# Antibody Fv design against a T5 Orf172 domain protein

The starting design is an antibody Fv modelled against a bacterial protein, the bacteriophage T5 Orf172 DNA-binding domain-containing protein. Its binding loops gather around a lysine-rich target loop, while its framework touches other parts of the surface. All structures and outcomes here come from computed predictions, not from measured affinities.

Target: MEYGIVYLLTNPVMPGLVKIGMTTQEGIDKRMKELYTTGVPIPFECKFACKVKKSDCLKIEKALHKAFDPQRINQNREFFRINVEQAQAILELFHHEDVTEEVTDEIQNDLTDEDKAASTKAQAKRPPLNFYEMGLQKGDILIWKDDPSISVTVLSERKVCYEGEETSISALSAKLKGYKVKHIQPTPHWFFNDRSLSEIYDETYPFEE

Starting design: VH: QVQLQESGPGLVKPSGTLSLTCAVSGGSISDEYLYTWVRQPPGRGLEWIGEIDDKGKTNYNPSLKSRVTISVDQSKSQFSLKLTSVTAADTAVYYCLREAEDDAAWGQGTLVTVSS VL: DIQLTQSPSSLSASVGDRVTITCRASQSINDALNWYQQKPGKAPKFLIFSASSLKSGVPSRFSGGGSGTDFTLTISSLQPEDFATYYCQQDYRGKSTFGQGTKVEIK

The predicted pose of the binder on its target:
Amino acid sequence: MEYGIVYLLTNPVMPGLVKIGMTTQEGIDKRMKELYTTGVPIPFECKFACKVKKSDCLKIEKALHKAFDPQRINQNREFFRINVEQAQAILELFHHEDVTEEVTDEIQNDLTDEDKAASTKAQAKRPPLNFYEMGLQKGDILIWKDDPSISVTVLSERKVCYEGEETSISALSAKLKGYKVKHIQPTPHWFFNDRSLSEIYDETYPFEE
Amino acid sequence: QVQLQESGPGLVKPSGTLSLTCAVSGGSISDEYLYTWVRQPPGRGLEWIGEIDDKGKTNYNPSLKSRVTISVDQSKSQFSLKLTSVTAADTAVYYCLREAEDDAAWGQGTLVTVSS
Amino acid sequence: DIQLTQSPSSLSASVGDRVTITCRASQSINDALNWYQQKPGKAPKFLIFSASSLKSGVPSRFSGGGSGTDFTLTISSLQPEDFATYYCQQDYRGKSTFGQGTKVEIK
């Protein structure tokens, strides 16, 4: 049984765009290398890829391109202003095998440390907690949700004082919850003036939609 | 994207020392993470070996503690595992990981066989 | 030492079935429990952290629950790519352990 691969790629520097393409199983490594040229500032990310029957592969790609033609930004290019999940849901009806990891590995094969670091930096999503941006100030008191006798004082944008020692609130939260990891998200666990830090954070850093 | 890659000898003699290095690329060793070794004997489950932070503080599996050393080299962006006095029971795929609250990045794994 | 016991050790299911796997800790670990998926020849894949939070990009058919000593992983509608071995891992107080694994096989 021979297979083609249909893939859905995104790039952090092209937000909202999905590349819908196909290749042969044998040609996947060459195709992924061709997609990372000097005109592409950071590597593509594979969001979904699957094997389909080779005889159907071109038909499936053309059907997707036609279905999403109103969202195609350039008729000479295979980029569509859609959510990945829209195309992925259709492909899952036809897929023989999910090969997203294999395609991701092929994209990563010849990348330098700088390429990988740039990709990681570009994928950062929500801003780090900053007390002053959230409307707090030095000297403000935060109360631990599970034990109100535990409190900290804001020292700076990201640091607090706990029992006379400067620390980050994320590290202190991990310690107080008993987690072995160095940091946890602190906002669900602390109150400022009877409001959770989660509520204040979400008001300060709303998701753009 | 961060990637972890194990390296080291695939064959170790009984009573010898298993030595592995994990190279971290696409990121640096930092205080945000723990750097961890896990192993999996063929056809068996996962066993946590131990972890190290960016400052060299370790925690080890109590059943292995007398034989295990994990170390970190920030300048090379690497951390390592030594397991002494090995036996056939130490034959496994060895994985290195970088851990946070909401993510764990795994290496591909490397098989180490303990055999004469 | 905190021991995790998974149930069942294996199960057979059909595509579309609802699957539930349990993990029991020998002492309270609050919500410091993670779930992993592992396919043959591959490294484990991180699915769920803090008992019930999905890692970014994990399909919504996966869900986790529980706290203290009793935890669950549920797949609401099993897909062909979900046949794998699932491990729970506790992340509490300086040591970590894994459950023994639960193999999910096609019926």

Binder residues carry H: (heavy chain) or L: (light chain), and target residues have no prefix. Numbering is sequential along each chain and follows no antibody scheme.

H:Glu51 and H:Glu99 form salt bridges with Lys180, as H:Asp53 and H:Asp54 do with Lys182. L:Ala32 rests against Tyr179, and H:Glu101 against Ile184.

## Round 1: H:Glu101Tyr, L:Asp91Gln

With H:Glu101Tyr and L:Asp91Gln, computed binding goes up from the start, and this variant becomes the reference, the design on which further mutations are made. H:Tyr101 gives up glutamate's hydrogen bond to the Gln185 backbone but lies against Tyr179 and Gln185 as well as Ile184. L:Gln91 keeps the existing contacts with Lys180. The ring's broader packing is a plausible cause, though neither mutation is tested alone.

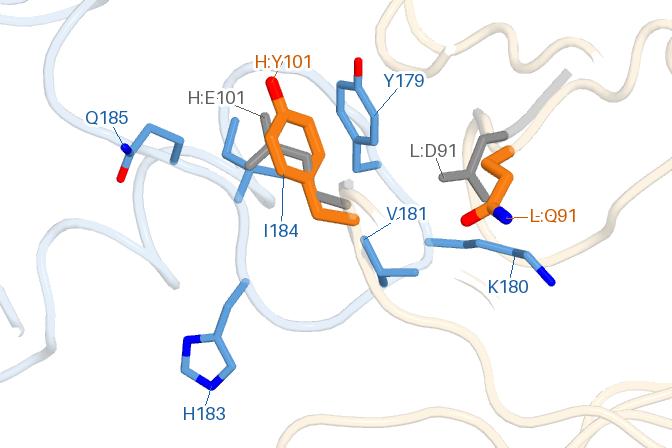
H:Glu101Tyr and L:Asp91Gln near Tyr179, Lys180 and Ile184, with old side chains gray, new ones orange and target residues blue. Only one of the repeated predictions is pictured each time, with dashes for its possible hydrogen bonds; some don't hold up in repeat predictions, and the text doesn't count them.

## Round 2: H:Tyr101His, L:Tyr92Trp

H:Tyr101His with L:Tyr92Trp is predicted to weaken binding, so the reference stands. Histidine still meets Tyr179 and Ile184 but loses Gln185, while tryptophan covers Gly178 as tyrosine did. The smaller ring at H:101 may fill its site less well.

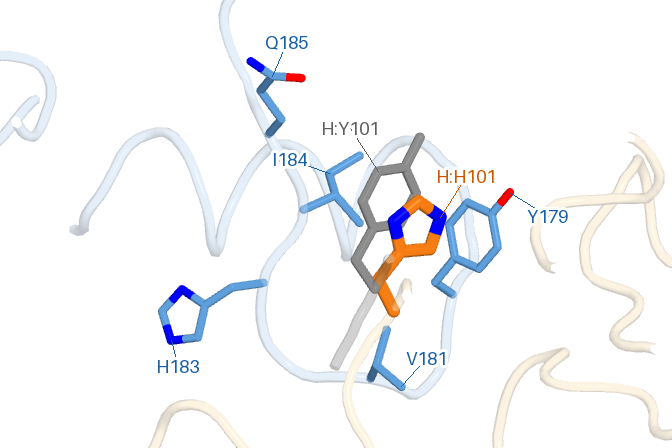
H:Tyr101His beside Tyr179, Ile184 and Gln185.

## Round 3: H:Glu32Trp, H:Lys55Glu, L:Gly94Gln

Together, H:Glu32Trp, H:Lys55Glu and L:Gly94Gln are predicted to stabilize the complex, and all three are carried forward. Where H:Glu32 only grazed His183, the broad indole spreads over Ser170, His183, Ile184 and Gln185. H:Glu55 replaces an unengaged positive charge with another salt bridge to Lys182. L:Gln94 stays marginal to Lys180, so the heavy-chain mutations seem the likelier contributors.

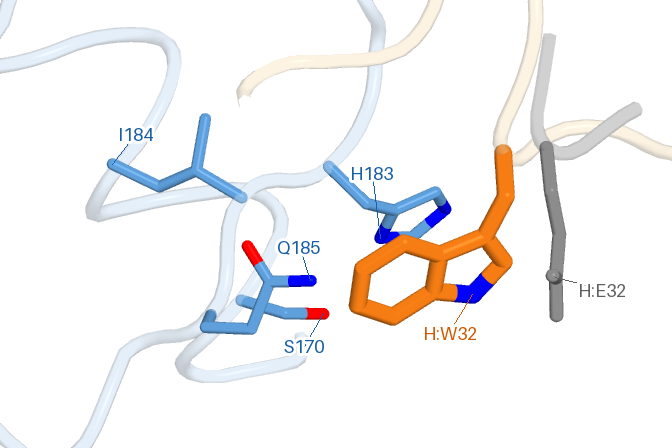
H:Glu32Trp with Ser170, His183, Ile184 and Gln185.

## Round 4: H:Asp31Glu, H:Tyr101Thr, L:Ala32Lys

The variant carrying H:Asp31Glu, H:Tyr101Thr and L:Ala32Lys is far inferior by the score and is dropped. It cannot be placed reliably on the target, so its contacts are unknown. In the reference, H:Asp31 hydrogen-bonds to His183, and both H:Tyr101 and L:Ala32 lean on Tyr179. Removing a ring and introducing a long, charged side chain could disrupt that packing.

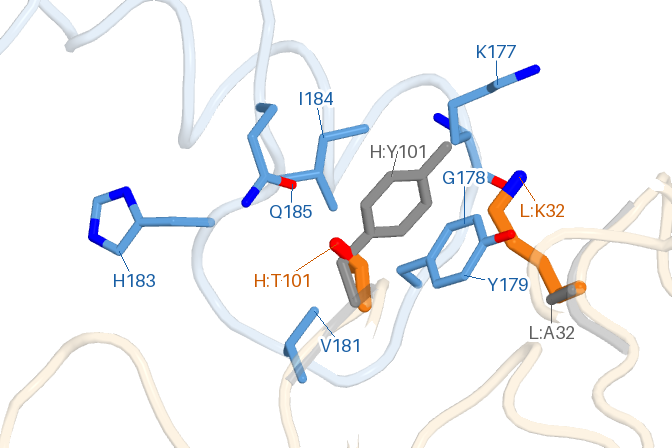
H:Tyr101Thr and L:Ala32Lys laid onto the reference pose, near Lys177, Tyr179 and Ile184.

## Round 5: H:Asp53Thr, L:Ala32Tyr

H:Asp53Thr and L:Ala32Tyr send computed binding sharply down, and neither is kept. Again the model gives no trustworthy placement. Threonine cannot reproduce the salt bridge from H:Asp53 to Lys182, and tyrosine may be too bulky where alanine sat against Tyr179.

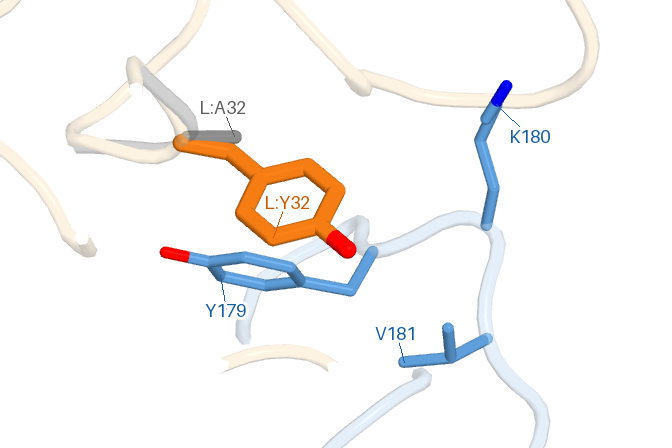
L:Ala32Tyr laid onto the reference pose, beside Tyr179, Lys180 and Val181.

## Round 6: H:Asp31Ser, H:Asp54Ile, L:Arg93Trp

Combining H:Asp31Ser, H:Asp54Ile and L:Arg93Trp is computed to be highly unfavorable, leaving the reference in place. Each position loses a polar contact: the H:31 hydrogen bond to His183, the H:54 salt bridge to Lys182, and the backbone hydrogen bond between L:93 and Gly178. None of the new side chains makes a firm contact in return.

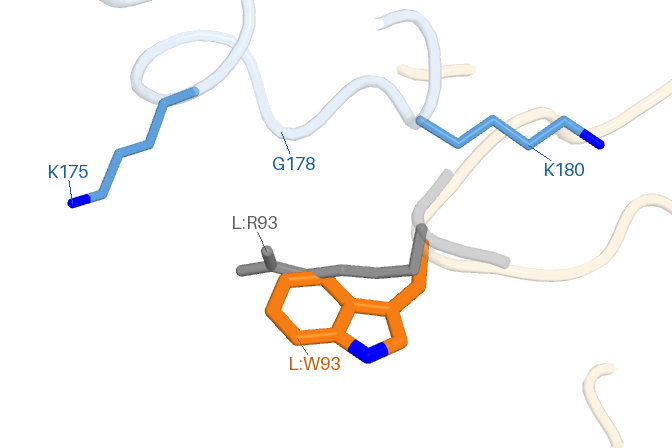
L:Arg93Trp near Lys175, Gly178 and Lys180.

## Round 7: H:Leu34Asp, H:Glu51Asp, L:Asp31Tyr

H:Leu34Asp, H:Glu51Asp and L:Asp31Tyr leave computed binding about level and are not adopted. H:Asp34 trades leucine's packing against Lys180 for a salt bridge. The shorter H:Asp51 keeps its bridge to that lysine but loses its packing, and L:Tyr31 forfeits a bridge to Lys177. The added charge pair may offset these losses.

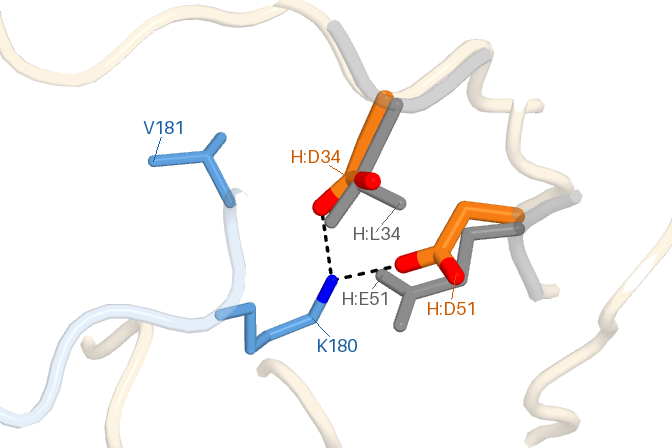
H:Leu34Asp and H:Glu51Asp beside Lys180 and Val181.

## Round 8: H:Asp31Gly, L:Arg93Ser

The pair H:Asp31Gly and L:Arg93Ser is predicted to destabilize the complex and is set aside. Glycine makes a backbone hydrogen bond with Lys182 but has no side chain to reach His183. L:Ser93 loses the backbone bond to Gly178, and H:Asp53 stops packing against Lys182. Any of these losses could contribute.

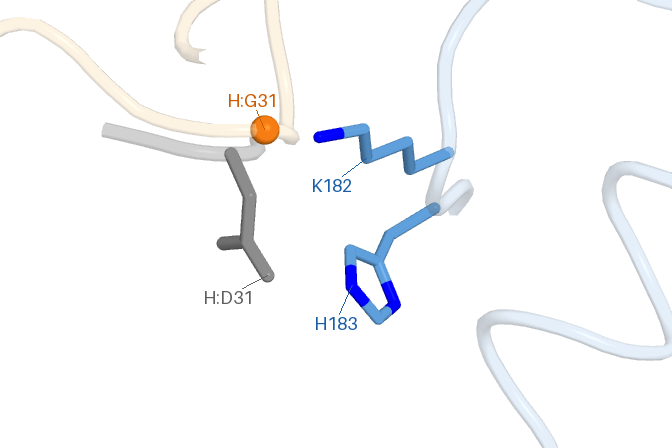
H:Asp31Gly with Lys182 and His183.

## Round 9: H:Trp32Glu, H:Glu55Lys, L:Arg93Ser

Two reversions, H:Trp32Glu and H:Glu55Lys, join L:Arg93Ser in a variant that is inferior by the score. The indole's packing, the H:55 bridge to Lys182 and the backbone bond to Gly178 all disappear. This agrees with round 3, although the light-chain mutation prevents a clean test. The reference is retained.

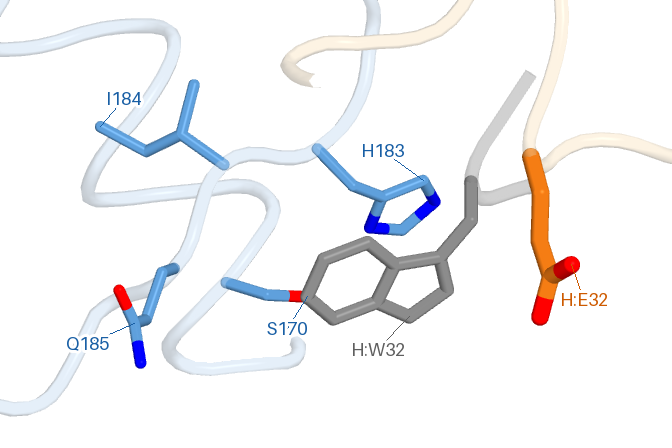
H:Trp32Glu near Ser170, His183, Ile184 and Gln185.

## Round 10: H:Asp31Tyr, H:Asp102His, L:Arg93Thr

After H:Asp31Tyr, H:Asp102His and L:Arg93Thr, computed binding goes down, and the reference holds. H:Tyr31 rests on His183 instead of hydrogen-bonding to it, L:Thr93 loses the Gly178 bond, and H:102 has no lasting contact either way. Rounds 6, 8 and 10 all alter both H:31 and L:93, so their effects remain entangled.

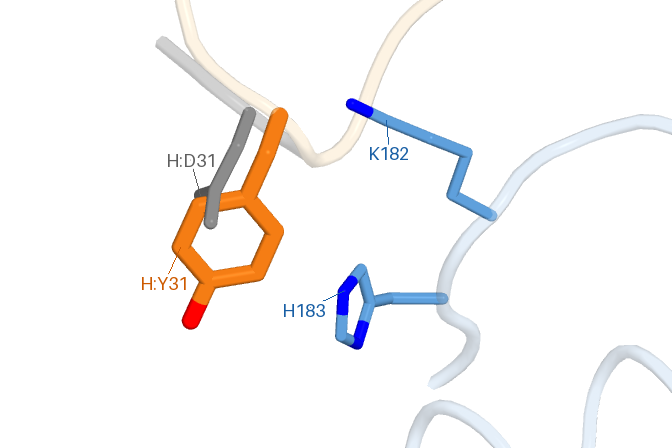
H:Asp31Tyr beside Lys182 and His183.

## Round 11: H:Gly26Tyr, L:Tyr92Ala, L:Ser96Thr

H:Gly26Tyr, L:Tyr92Ala and L:Ser96Thr are predicted to strengthen binding, giving a new reference. H:26 exchanges a backbone hydrogen bond to Thr120 for packing against Lys116, whose long hydrocarbon stem suits an aromatic ring. L:Thr96 hydrogen-bonds to Lys180, which serine hardly reached. These gains, with new light-chain framework contacts at Glu92, Glu97 and Asp98, apparently outweigh the loss of L:Tyr92's packing against Gly178. The backbone bond from L:Arg93 to Gly178 also goes, so it seems dispensable here.

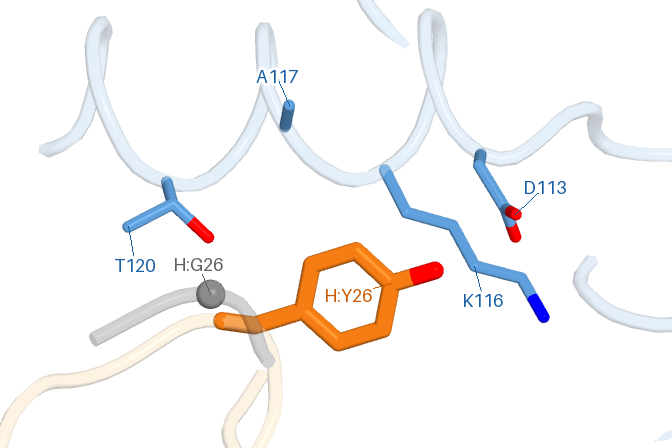
H:Gly26Tyr near Asp113, Lys116 and Thr120.

## Round 12: H:Tyr26Gln, H:Asp54Ser, L:Ala32Val

Introducing H:Tyr26Gln, H:Asp54Ser and L:Ala32Val is predicted to weaken binding greatly, and the variant is discarded. Glutamine still lies against Lys116 and valine against Tyr179, but H:Ser54 loses the Lys182 salt bridge. L:Asn34 also loses a hydrogen bond to Tyr179. The missing acid echoes round 6, and branched valine may disturb the fit around Tyr179.

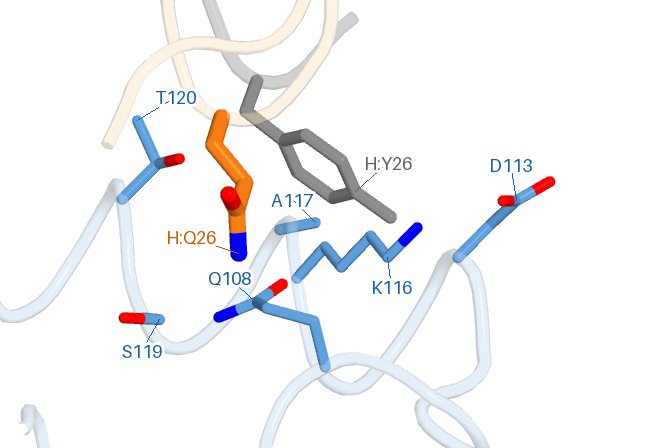
H:Tyr26Gln with Asp113, Lys116 and Thr120.

## Round 13: H:Leu34Gln, H:Glu51Asp

H:Leu34Gln plus H:Glu51Asp is computed to be strongly unfavorable, so the reference stays. Both positions stop packing against Lys180, although the H:51 salt bridge survives. Round 7 tolerated H:Asp51 alongside an acid at H:34, which suggests that neutral glutamine fails to compensate for the lost packing. The comparison is imperfect because those variants also differ elsewhere.

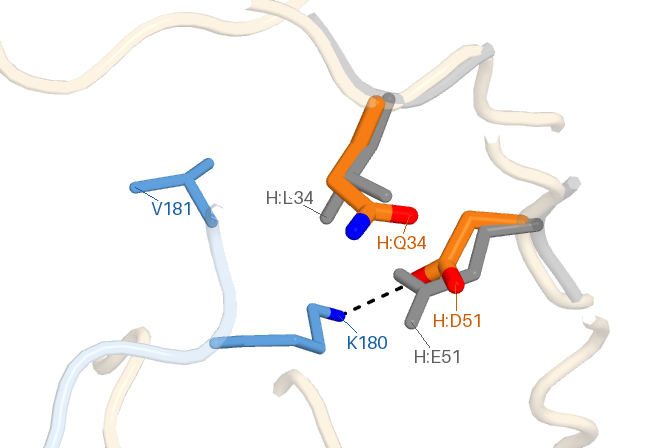
H:Leu34Gln and H:Glu51Asp near Lys180 and Val181.

## Round 14: H:Tyr26Gly, H:Trp32Glu, H:Asp102Asn

With H:Tyr26Gly, H:Trp32Glu and H:Asp102Asn, the design is inferior by the score and is not kept. H:26 loses Lys116, and H:32 goes from broad packing to merely brushing His183. H:102 remains unengaged, so removing the two rings is the likeliest explanation.

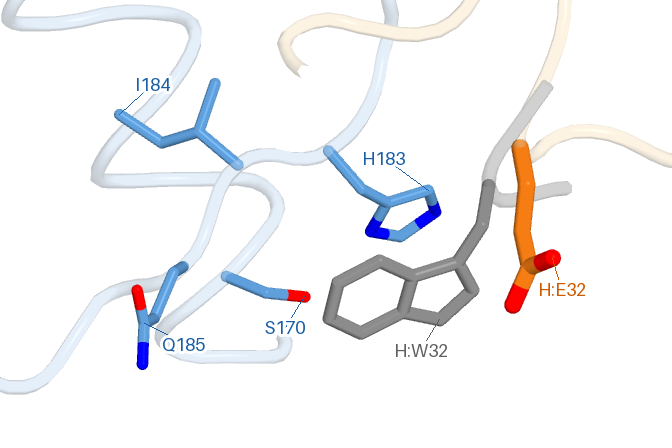
H:Trp32Glu beside Ser170, His183, Ile184 and Gln185.

## The resulting design

The round 11 design is the best overall, far superior to the start by the score, with a moderately confident predicted interface. It carries H:Gly26Tyr, H:Glu32Trp, H:Lys55Glu, H:Glu101Tyr, L:Asp91Gln, L:Tyr92Ala, L:Gly94Gln and L:Ser96Thr.

Final design: VH: QVQLQESGPGLVKPSGTLSLTCAVSYGSISDWYLYTWVRQPPGRGLEWIGEIDDEGKTNYNPSLKSRVTISVDQSKSQFSLKLTSVTAADTAVYYCLREAYDDAAWGQGTLVTVSS VL: DIQLTQSPSSLSASVGDRVTITCRASQSINDALNWYQQKPGKAPKFLIFSASSLKSGVPSRFSGGGSGTDFTLTISSLQPEDFATYYCQQQARQKTTFGQGTKVEIK

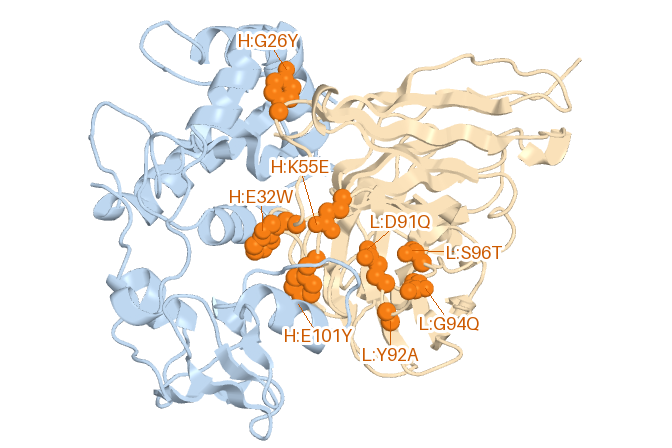
The whole final complex, with the target pale blue, the binder pale orange and side chains that differ from the start as orange spheres.

## What this target wants

Every round combines mutations, so individual preferences are inferred. The predictions favor acids around the target loop's lysines: H:Asp53, H:Asp54 and H:Glu55 at Lys182, and H:Glu51 at Lys180, supported by packing from H:Leu34 and a hydrogen bond from L:Thr96.

They also favor large aromatic side chains, with H:Trp32 across His183 to Gln185, H:Tyr101 against Tyr179 and Ile184, and H:Tyr26 on Lys116. L:Ala32, beside Tyr179, appears best left small, since every variant that enlarges it fares far worse.

The predictions argue against removing the acids at Lys182, shrinking those aromatics, or giving up packing at Lys180 without compensation. They also support keeping H:Asp31, which hydrogen-bonds to His183, and L:Arg93, whose role the contacts do not fully explain.